The binder covered a surface of the uncharacterized Streptomyces coelicolor protein SCO5314 where helices, a short stretch of strand and several loops met, mixing nonpolar patches with charged side chains. The binder was an antibody Fv, numbered here sequentially along each chain.

Target sequence: MHHTLIVARMAPGAAPDIAKVFAESDSGELPHLVGVNRRSLFEFGDGVYLHLIESDEDPAPTIGRLTGHPEFRQVSERLEPYVSAYDPATWRGPKDAMARCFYRWERTPAG

Starting design: VH: EVQLVQSGAEVKKPGASVKVSCKASGYRSTLLIMHWVRQAPGQGLEWIGGIFLGLGYTKYRRKFQGRVTMTADTSTSTVYMELSSLRSEDTAVYYCTRVRNPFTFNYPDYWGQGTLVTVSS VL: DVQVTQSPSSLSASVGDRVTITCRSSQSLSDGFGLNSLSWYLHKPGKAPQLLIYGASFRASGVPDRFSGSGSGTDFTLTISSLQPEDFATYYCLQLLSMILTFGQGTKVEIK

A model of the two together, with the target as the first chain:
Amino acid sequence: MHHTLIVARMAPGAAPDIAKVFAESDSGELPHLVGVNRRSLFEFGDGVYLHLIESDEDPAPTIGRLTGHPEFRQVSERLEPYVSAYDPATWRGPKDAMARCFYRWERTPAG
Amino acid sequence: EVQLVQSGAEVKKPGASVKVSCKASGYRSTLLIMHWVRQAPGQGLEWIGGIFLGLGYTKYRRKFQGRVTMTADTSTSTVYMELSSLRSEDTAVYYCTRVRNPFTFNYPDYWGQGTLVTVSS
Amino acid sequence: DVQVTQSPSSLSASVGDRVTITCRSSQSLSDGFGLNSLSWYLHKPGKAPQLLIYGASFRASGVPDRFSGSGSGTDFTLTISSLQPEDFATYYCLQLLSMILTFGQGTKVEIK
């Protein structure tokens, strides 16, 4: 199971609007094209947006290929009023929104 | 649907200041990055600086540092660029432009109509 | 600082010609996912710049098929496969990283 954590800023009160964008997009083909098993969206503090993607493989190469895709572009356009770079002064591309995983522990049930 | 509308043409004398406005419609301004670009007669496009409305961050091209100030009024979705100590070489058309949200590609996608600033004695 | 160098500075061409404009960056514009932070614009006197290509190779909405972009890393190309009368203009490549915009010097495409 691969985990991708996206960190960004979100507009005040935008949680329902963002959820609607993904609810509609996730009913289509995009989650299957990217290989998403689970998507969770969190709001923290003063407008911090946290987006957890759980997938079998690293989704980054597939997301890269899909950025020109009409459905992916539509999601990006609909999110534009609500979500922006966490720190635009240092942002160079989508990878800068991805948190570095530096520790993982997982309980494995004994057989 | 997204429109950037700039203030009208200005004529200024050397040593004065000019303040150009750019009003955005069709989106929330608190999460936008707005940039200013100019073109002097016979010259190419030249970046002046940018502002992130959400945090008020500004970044200016080095040659304008100390002469340019960019500010925003989020209640009216308006960005301002003020250039001081004007010289004749500042005569140019000044454009505002919006940078597309960072989750895809980072590029200017909408442009204002341009504001001619003429500096003459 | 990223520098972007465009060539040629001008060219003369006839309607129907294939036109190629190149852009070279002093640093790689790749984001590590195979995406490149370079765009191409058309600019005519009295009008705002018009986006043609983003991400090095993706055509903007409403831009005709005759425009194509290619390249990666430091070397990029805009191609107009069959020049039309409305294509006589000045073309710019543009890079944006970390809130800094860098334009190429421009390529003026003139009617022969």

All binding outcomes came from scoring the interfaces of predicted structures, so neither structures nor outcomes were measured. Each candidate was made from the best design so far and compared with it. Binder residues are marked heavy or light, and all others belong to the target.

## Candidate 1: light 99

The predicted effect of light Met99→Phe on affinity was beneficial. Methionine had touched target Pro88 and Ala89, whereas phenylalanine met only Pro88. Aromatic rings often sit well against proline, which may explain the gain, although heavy Arg100 also acquired a hydrogen bond to Ser76. The replacement was kept.

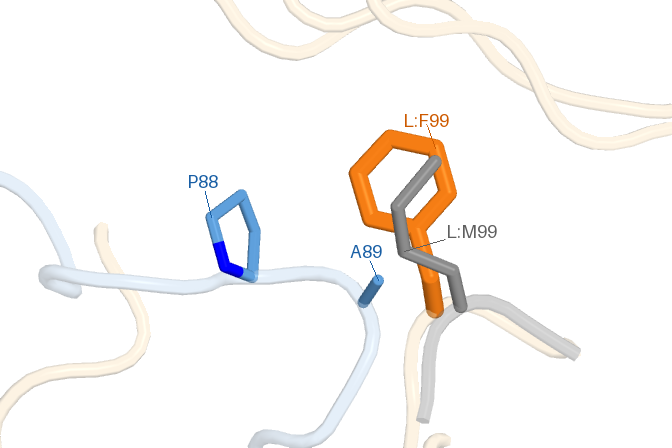
Light Met99→Phe beside Pro88 and Ala89, with the old side chain gray, the new one orange and target residues blue. Only one of the repeated predictions is pictured each time, with dashes for its possible hydrogen bonds; a bond that most other predictions lack is treated as absent in the text.

## Candidate 2: light 97

For light Leu97→Tyr, predicted binding was higher. Both side chains lay against target Arg92, but an aromatic face can attract arginine's positive charge, a plausible advantage over leucine. Heavy Phe103 also gained contact with Trp91. Tyrosine was carried forward.

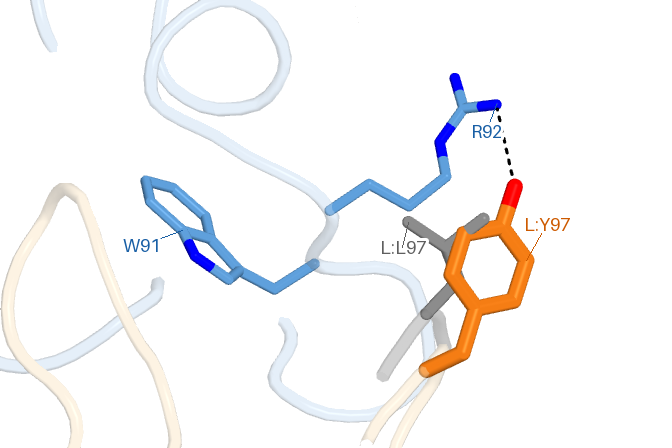
Light Leu97→Tyr beside target Trp91 and Arg92.

## Candidate 3: heavy 57

In a word, the prediction for heavy Tyr57→Phe was neutral. Either ring rested on target Ala89, suggesting that the hydroxyl contributed little. Tyrosine stayed.

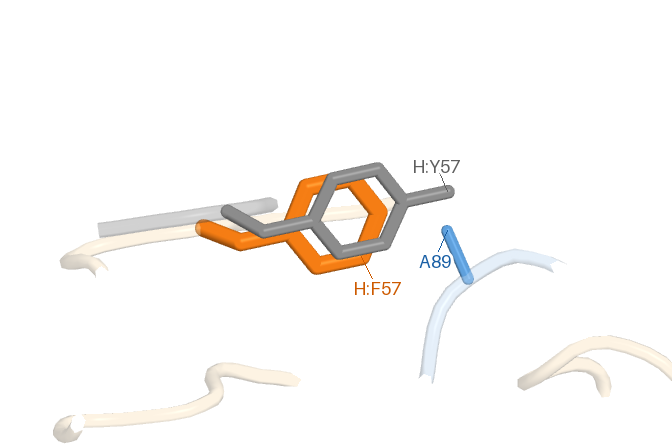
Heavy Tyr57→Phe beside target Ala89.

## Candidate 4: heavy 31, 103 and 104, light 33

The modelled effect of combining heavy Leu31→Ile, Phe103→Ile and Thr104→Ala with light Phe33→Leu was strongly detrimental. Heavy 31 and light 33 retained their partners. Heavy 103, however, lost target Ala8, Leu79 and Trp91, keeping only Val83, and heavy 104 lost Thr67. Shrinking these neighbors probably loosened the fit, but no single replacement could be blamed. The set was discarded.

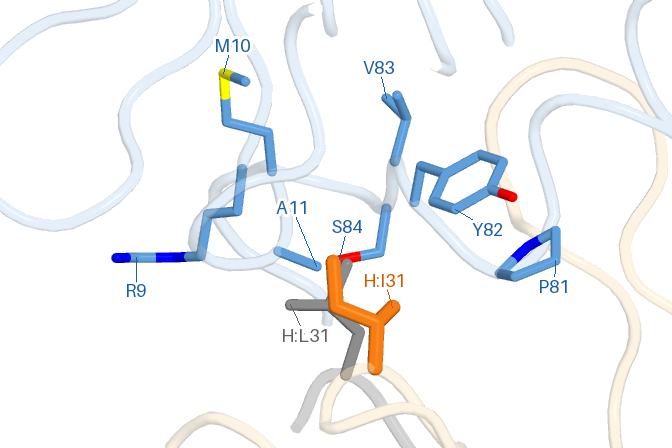
Heavy Leu31→Ile among target Met10, Ala11, Tyr82, Val83 and Ser84.

## Candidate 5: heavy 106

With heavy Asn106→Arg, computed binding was lower. Asparagine had only grazed target Trp91, while arginine lay against it and hydrogen-bonded to its backbone. Contacts elsewhere disappeared, including that of heavy Phe103 with Ala8, so accommodating the long, charged side chain may have cost more than it returned. It was not kept.

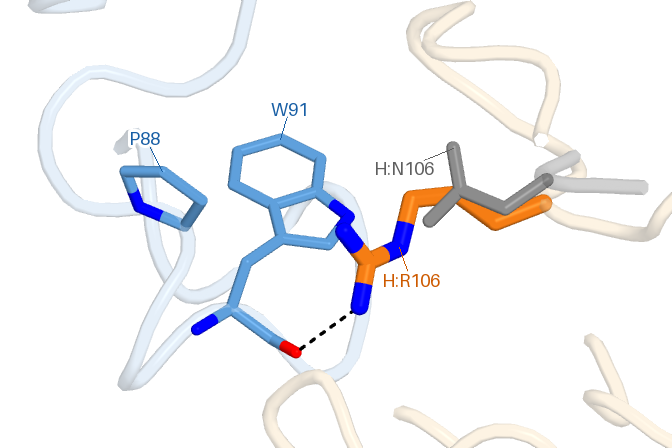
Heavy Asn106→Arg near target Pro88 and Trp91.

## Candidate 6: light 99

The prediction for light Phe99→Leu was, in short, far worse. The ring had rested on target Pro88, and with leucine the complex could not be modelled reliably, leaving no contacts to interpret. Phenylalanine stayed, its advantage over both leucine and methionine suggesting an aromatic preference.

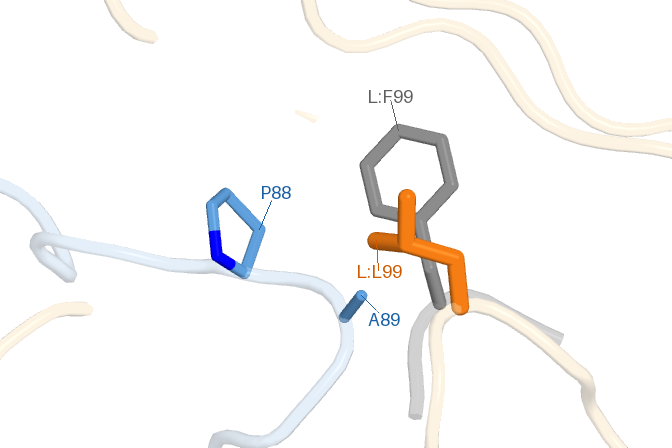
Light Phe99→Leu with target Pro88 and Ala89.

## Candidate 7: heavy 31, 54 and 102, light 33

Together, heavy Leu31→Ile, Gly54→Phe and Pro102→Leu and light Phe33→Leu had a beneficial effect on predicted affinity. Heavy Phe54 reached target Arg9 and Pro12, where glycine had made no stable contact. Heavy Leu102 met Glu80, whereas proline had only brushed Ser76 and Trp91. Heavy 31 exchanged Met10 and Val83 for Pro81, and light 33 exchanged Gly64 for Pro94. Covering more surface plausibly helped, though the contributions were not separated. All four replacements were carried forward.

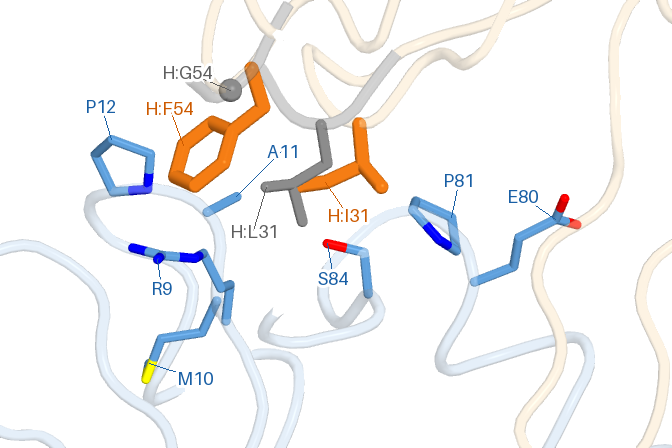
Heavy Leu31→Ile and Gly54→Phe near target Arg9, Ala11, Pro12, Pro81 and Ser84.

## Candidate 8: heavy 104

For heavy Thr104→Ala, predicted binding was much lower. Alanine still touched target Thr67 and Phe72, but the adjacent heavy Phe103 lost Ile6 and Pro94. Threonine's branched side chain may have both filled this site and steadied the loop, and it was retained.

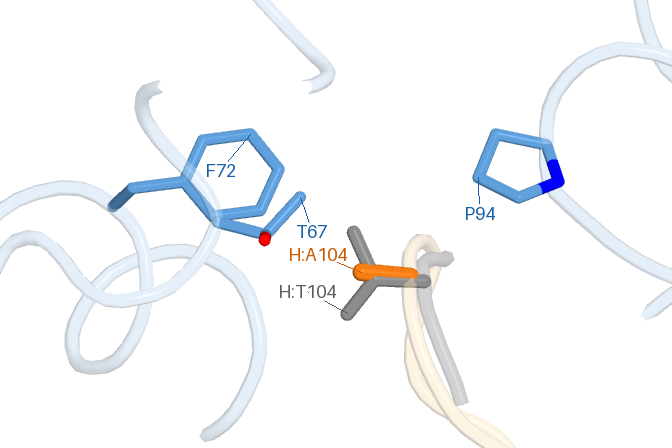
Heavy Thr104→Ala near target Thr67, Phe72 and Pro94.

## Candidate 9: light 37

The computed verdict on light Ser37→Gln was neutral. Serine had no consistent partner, and the longer glutamine reached target Trp91. Losses elsewhere, including the hydrogen bond from light Ser98 to the Ala89 backbone, may have offset this. Serine stayed.

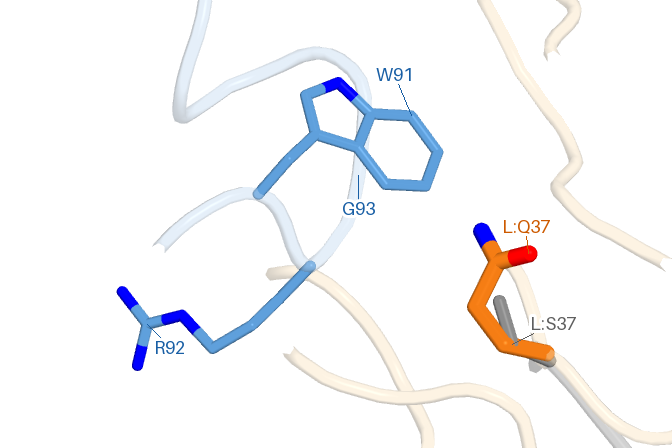
Light Ser37→Gln near target Trp91, Arg92 and Gly93.

## Candidate 10: heavy 31

The expected effect of heavy Ile31→Val on affinity was severely detrimental. Valine kept target Ala11, Tyr82 and Ser84 and traded Pro81 for Met10. The shorter side chain may have filled the site less well, but the contacts did not explain so large a drop. Isoleucine was retained.

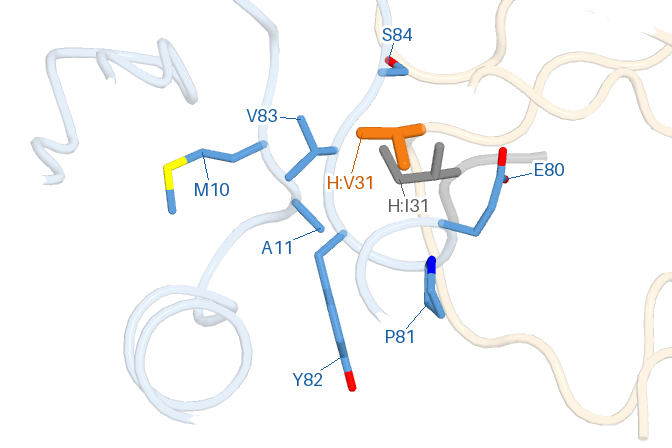
Heavy Ile31→Val among target Met10, Ala11, Pro81, Tyr82 and Ser84.

## Candidate 11: heavy 55

With heavy Leu55→Asp, modelled binding was lower. Leucine had leaned on target Arg9, whereas aspartate found no lasting contact despite its opposite charge. This arginine apparently served as a packing surface here, with no salt bridge to replace it. The replacement was dropped.

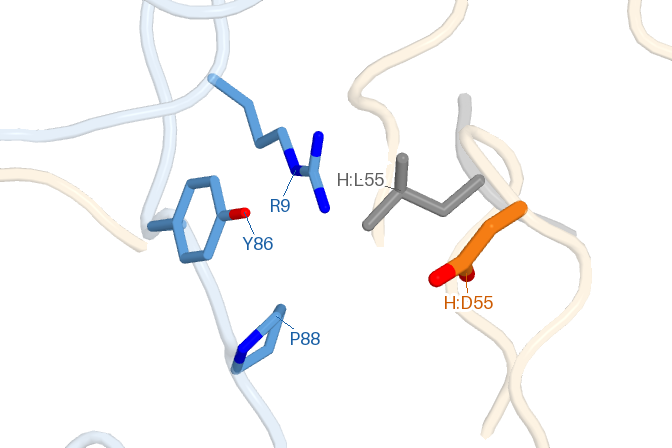
Heavy Leu55→Asp near target Arg9, Tyr86 and Pro88.

## Candidate 12: heavy 31, 103 and 105, light 33

Taken together, heavy Ile31→Lys, Phe103→Thr and Phe105→His with light Leu33→His were predicted to be far worse. Heavy Lys31 hydrogen-bonded to the target Met10 backbone, and heavy Thr103 to Ser76. However, heavy 103 left Ile6, Ile63 and Pro94, heavy 105 loosened from Thr67, and light 33 lost Pro94 and Lys95. The new polar bonds probably could not repay the lost nonpolar packing. None of the four was kept.

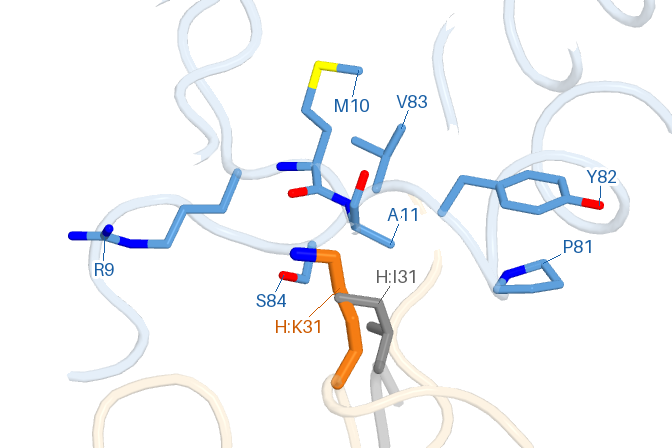
Heavy Ile31→Lys among target Met10, Ala11, Tyr82 and Val83.

## Candidate 13: light 98

No effect on affinity was expected from light Ser98→Val. Valine gave up serine's hydrogen bond to the target Ala89 backbone but nestled against Ala89, Thr90 and Arg92. The backbone-to-backbone hydrogen bond with Trp91 persisted, perhaps explaining the tolerance. Serine remained.

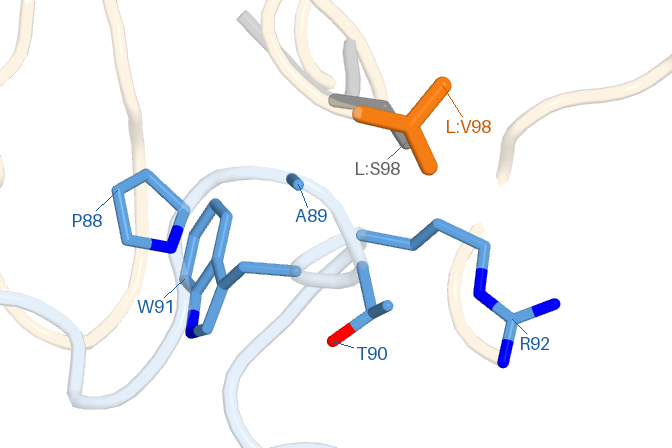
Light Ser98→Val beside target Ala89, Thr90, Trp91 and Arg92.

## Candidate 14: heavy 57

For heavy Tyr57→Asp, predicted binding was lower. Tyrosine had covered target Pro88 and Ala89, while aspartate lost both and sat near the similarly charged Asp87. Since phenylalanine had been tolerated, ring loss and repulsion were both plausible causes. Tyrosine was retained.

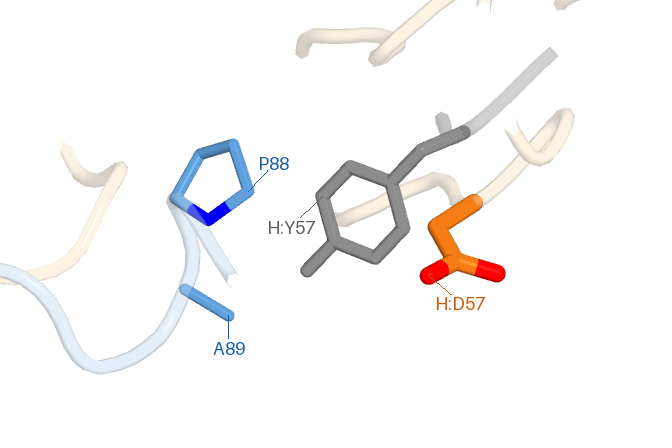
Heavy Tyr57→Asp beside target Pro88 and Ala89.

## Candidate 15: light 33

In a word, the prediction for the reversion light Leu33→Phe was neutral. The ring kept target Ala60, Pro94 and Lys95 and added Ile63, Gly64 and Met98 without net benefit. This suggested that candidate 7 owed its gain to its heavy-chain replacements. Leucine stayed.

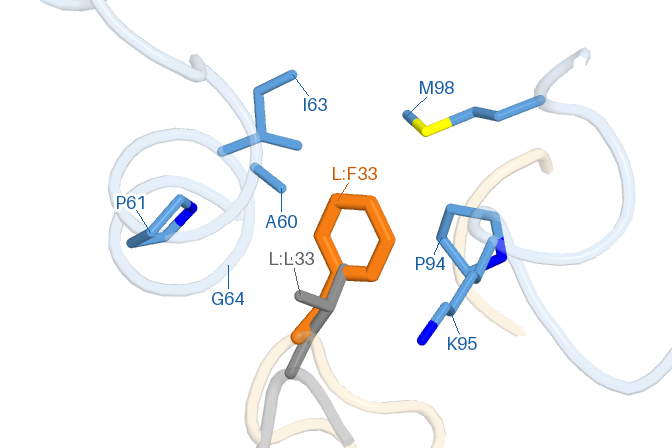
Light Leu33→Phe among target Ala60, Ile63, Gly64, Pro94, Lys95 and Met98.

## Candidate 16: heavy 101

The computed effect of heavy Asn101→Trp on affinity was beneficial. Asparagine had hydrogen-bonded to the target Ala85 backbone, whereas tryptophan spread across Val83, Ser84, Ala85 and Trp91. Burying this largely nonpolar patch under a broad ring probably outweighed the lost bond. Tryptophan was carried forward.

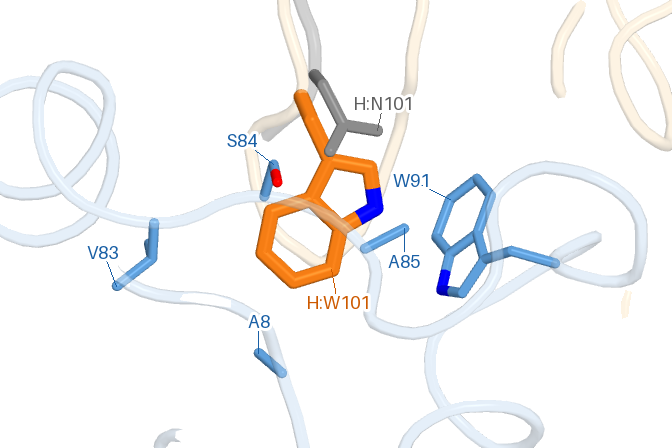
Heavy Asn101→Trp beside target Val83, Ser84, Ala85 and Trp91.

## Candidate 17: heavy 104

With heavy Thr104→Ala, now alongside heavy Trp101, predicted binding was again lower. Alanine held target Phe72 but lost Thr67, and heavy Phe103 lost Ala97. As in candidate 8, the disturbance extended to the neighboring ring, consistent with threonine supporting the loop. Threonine stayed.

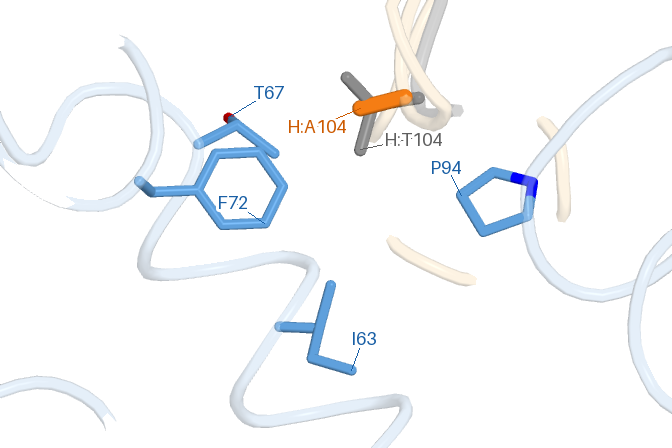
Heavy Thr104→Ala near target Ile63, Thr67, Phe72 and Pro94.

## Candidate 18: heavy 52, 55 and 103, light 98

The modelled verdict on heavy Phe52→Asp, Leu55→Val and Phe103→Ile with light Ser98→Glu was neutral. Heavy 52 lost its hold on target Arg9 and Pro88, while heavy Val55 touched both. Heavy Ile103 only skimmed the nonpolar site that phenylalanine had occupied. Light Glu98 formed a salt bridge with Arg92, which serine had merely grazed. Gains may have balanced losses, and the set was not adopted.

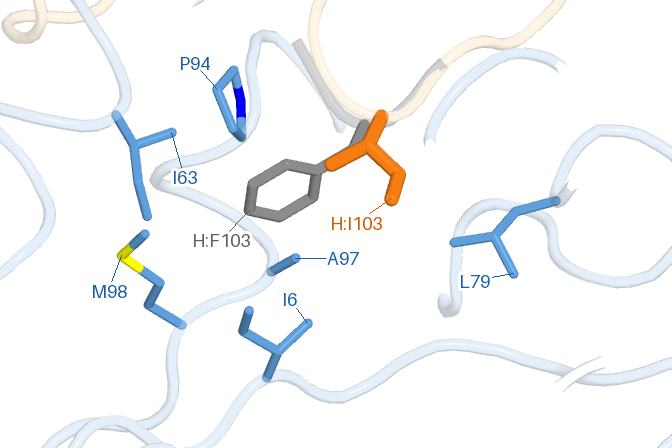
Heavy Phe103→Ile among target Ile6, Ile63, Leu79, Pro94 and Ala97.

## Candidate 19: heavy 106

The predicted effect of heavy Asn106→Arg on affinity was once more detrimental. Both side chains contacted target Trp91, but with arginine, heavy Thr30, Ile33 and Phe52 lost Pro12, Pro88 and Arg9, respectively. The larger residue may have shifted how the heavy chain sat. Asparagine was retained.

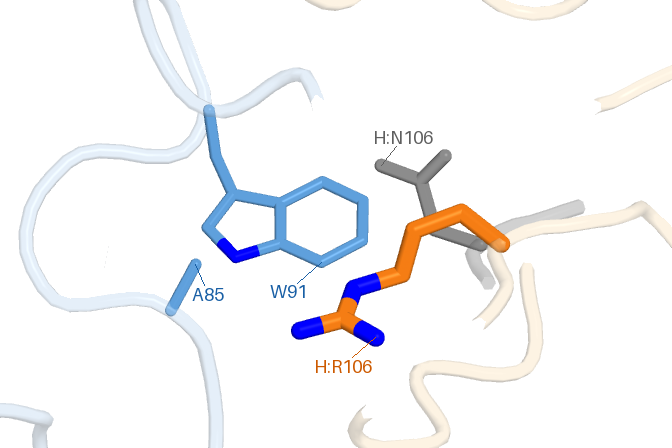
Heavy Asn106→Arg near target Ala85 and Trp91.

## The resulting design

Candidate 16 was the best overall, with a confidently modelled interface and far better predicted binding than the start. It carried heavy Leu31→Ile, Gly54→Phe, Asn101→Trp and Pro102→Leu, with light Phe33→Leu, Leu97→Tyr and Met99→Phe.

Final design: VH: EVQLVQSGAEVKKPGASVKVSCKASGYRSTILIMHWVRQAPGQGLEWIGGIFLFLGYTKYRRKFQGRVTMTADTSTSTVYMELSSLRSEDTAVYYCTRVRWLFTFNYPDYWGQGTLVTVSS VL: DVQVTQSPSSLSASVGDRVTITCRSSQSLSDGLGLNSLSWYLHKPGKAPQLLIYGASFRASGVPDRFSGSGSGTDFTLTISSLQPEDFATYYCLQLYSFILTFGQGTKVEIK

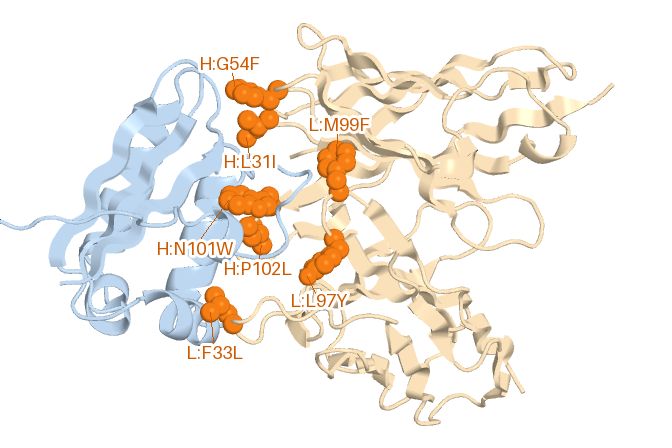
The final complex, with the target pale blue, the binder pale orange and side chains that differ from the start as orange spheres.

## What the predictions favored

The predictions favored aromatic side chains along the target loop from Val83 to Arg92: heavy Trp101 across Val83 to Ala85 and Trp91, light Phe99 on Pro88, and light Tyr97 against Arg92. They also favored isoleucine over valine at heavy 31, threonine at heavy 104 against Thr67 and Phe72, a nonpolar residue at heavy 55 beside Arg9, and a ring at heavy 57. Heavy Phe54 and Leu102 were supported only as part of a group. Heavy Phe103 filled a nonpolar site but was never replaced alone, and the salt bridge from heavy Arg98 to Glu80 went untested.

Light 33, 37 and 98 tolerated the alternatives tried. The choices to avoid were aspartate at heavy 55 or 57, arginine at heavy 106, leucine at light 99, and smaller side chains at heavy 31 or 104. Added contacts or hydrogen bonds alone did not reliably improve predicted binding.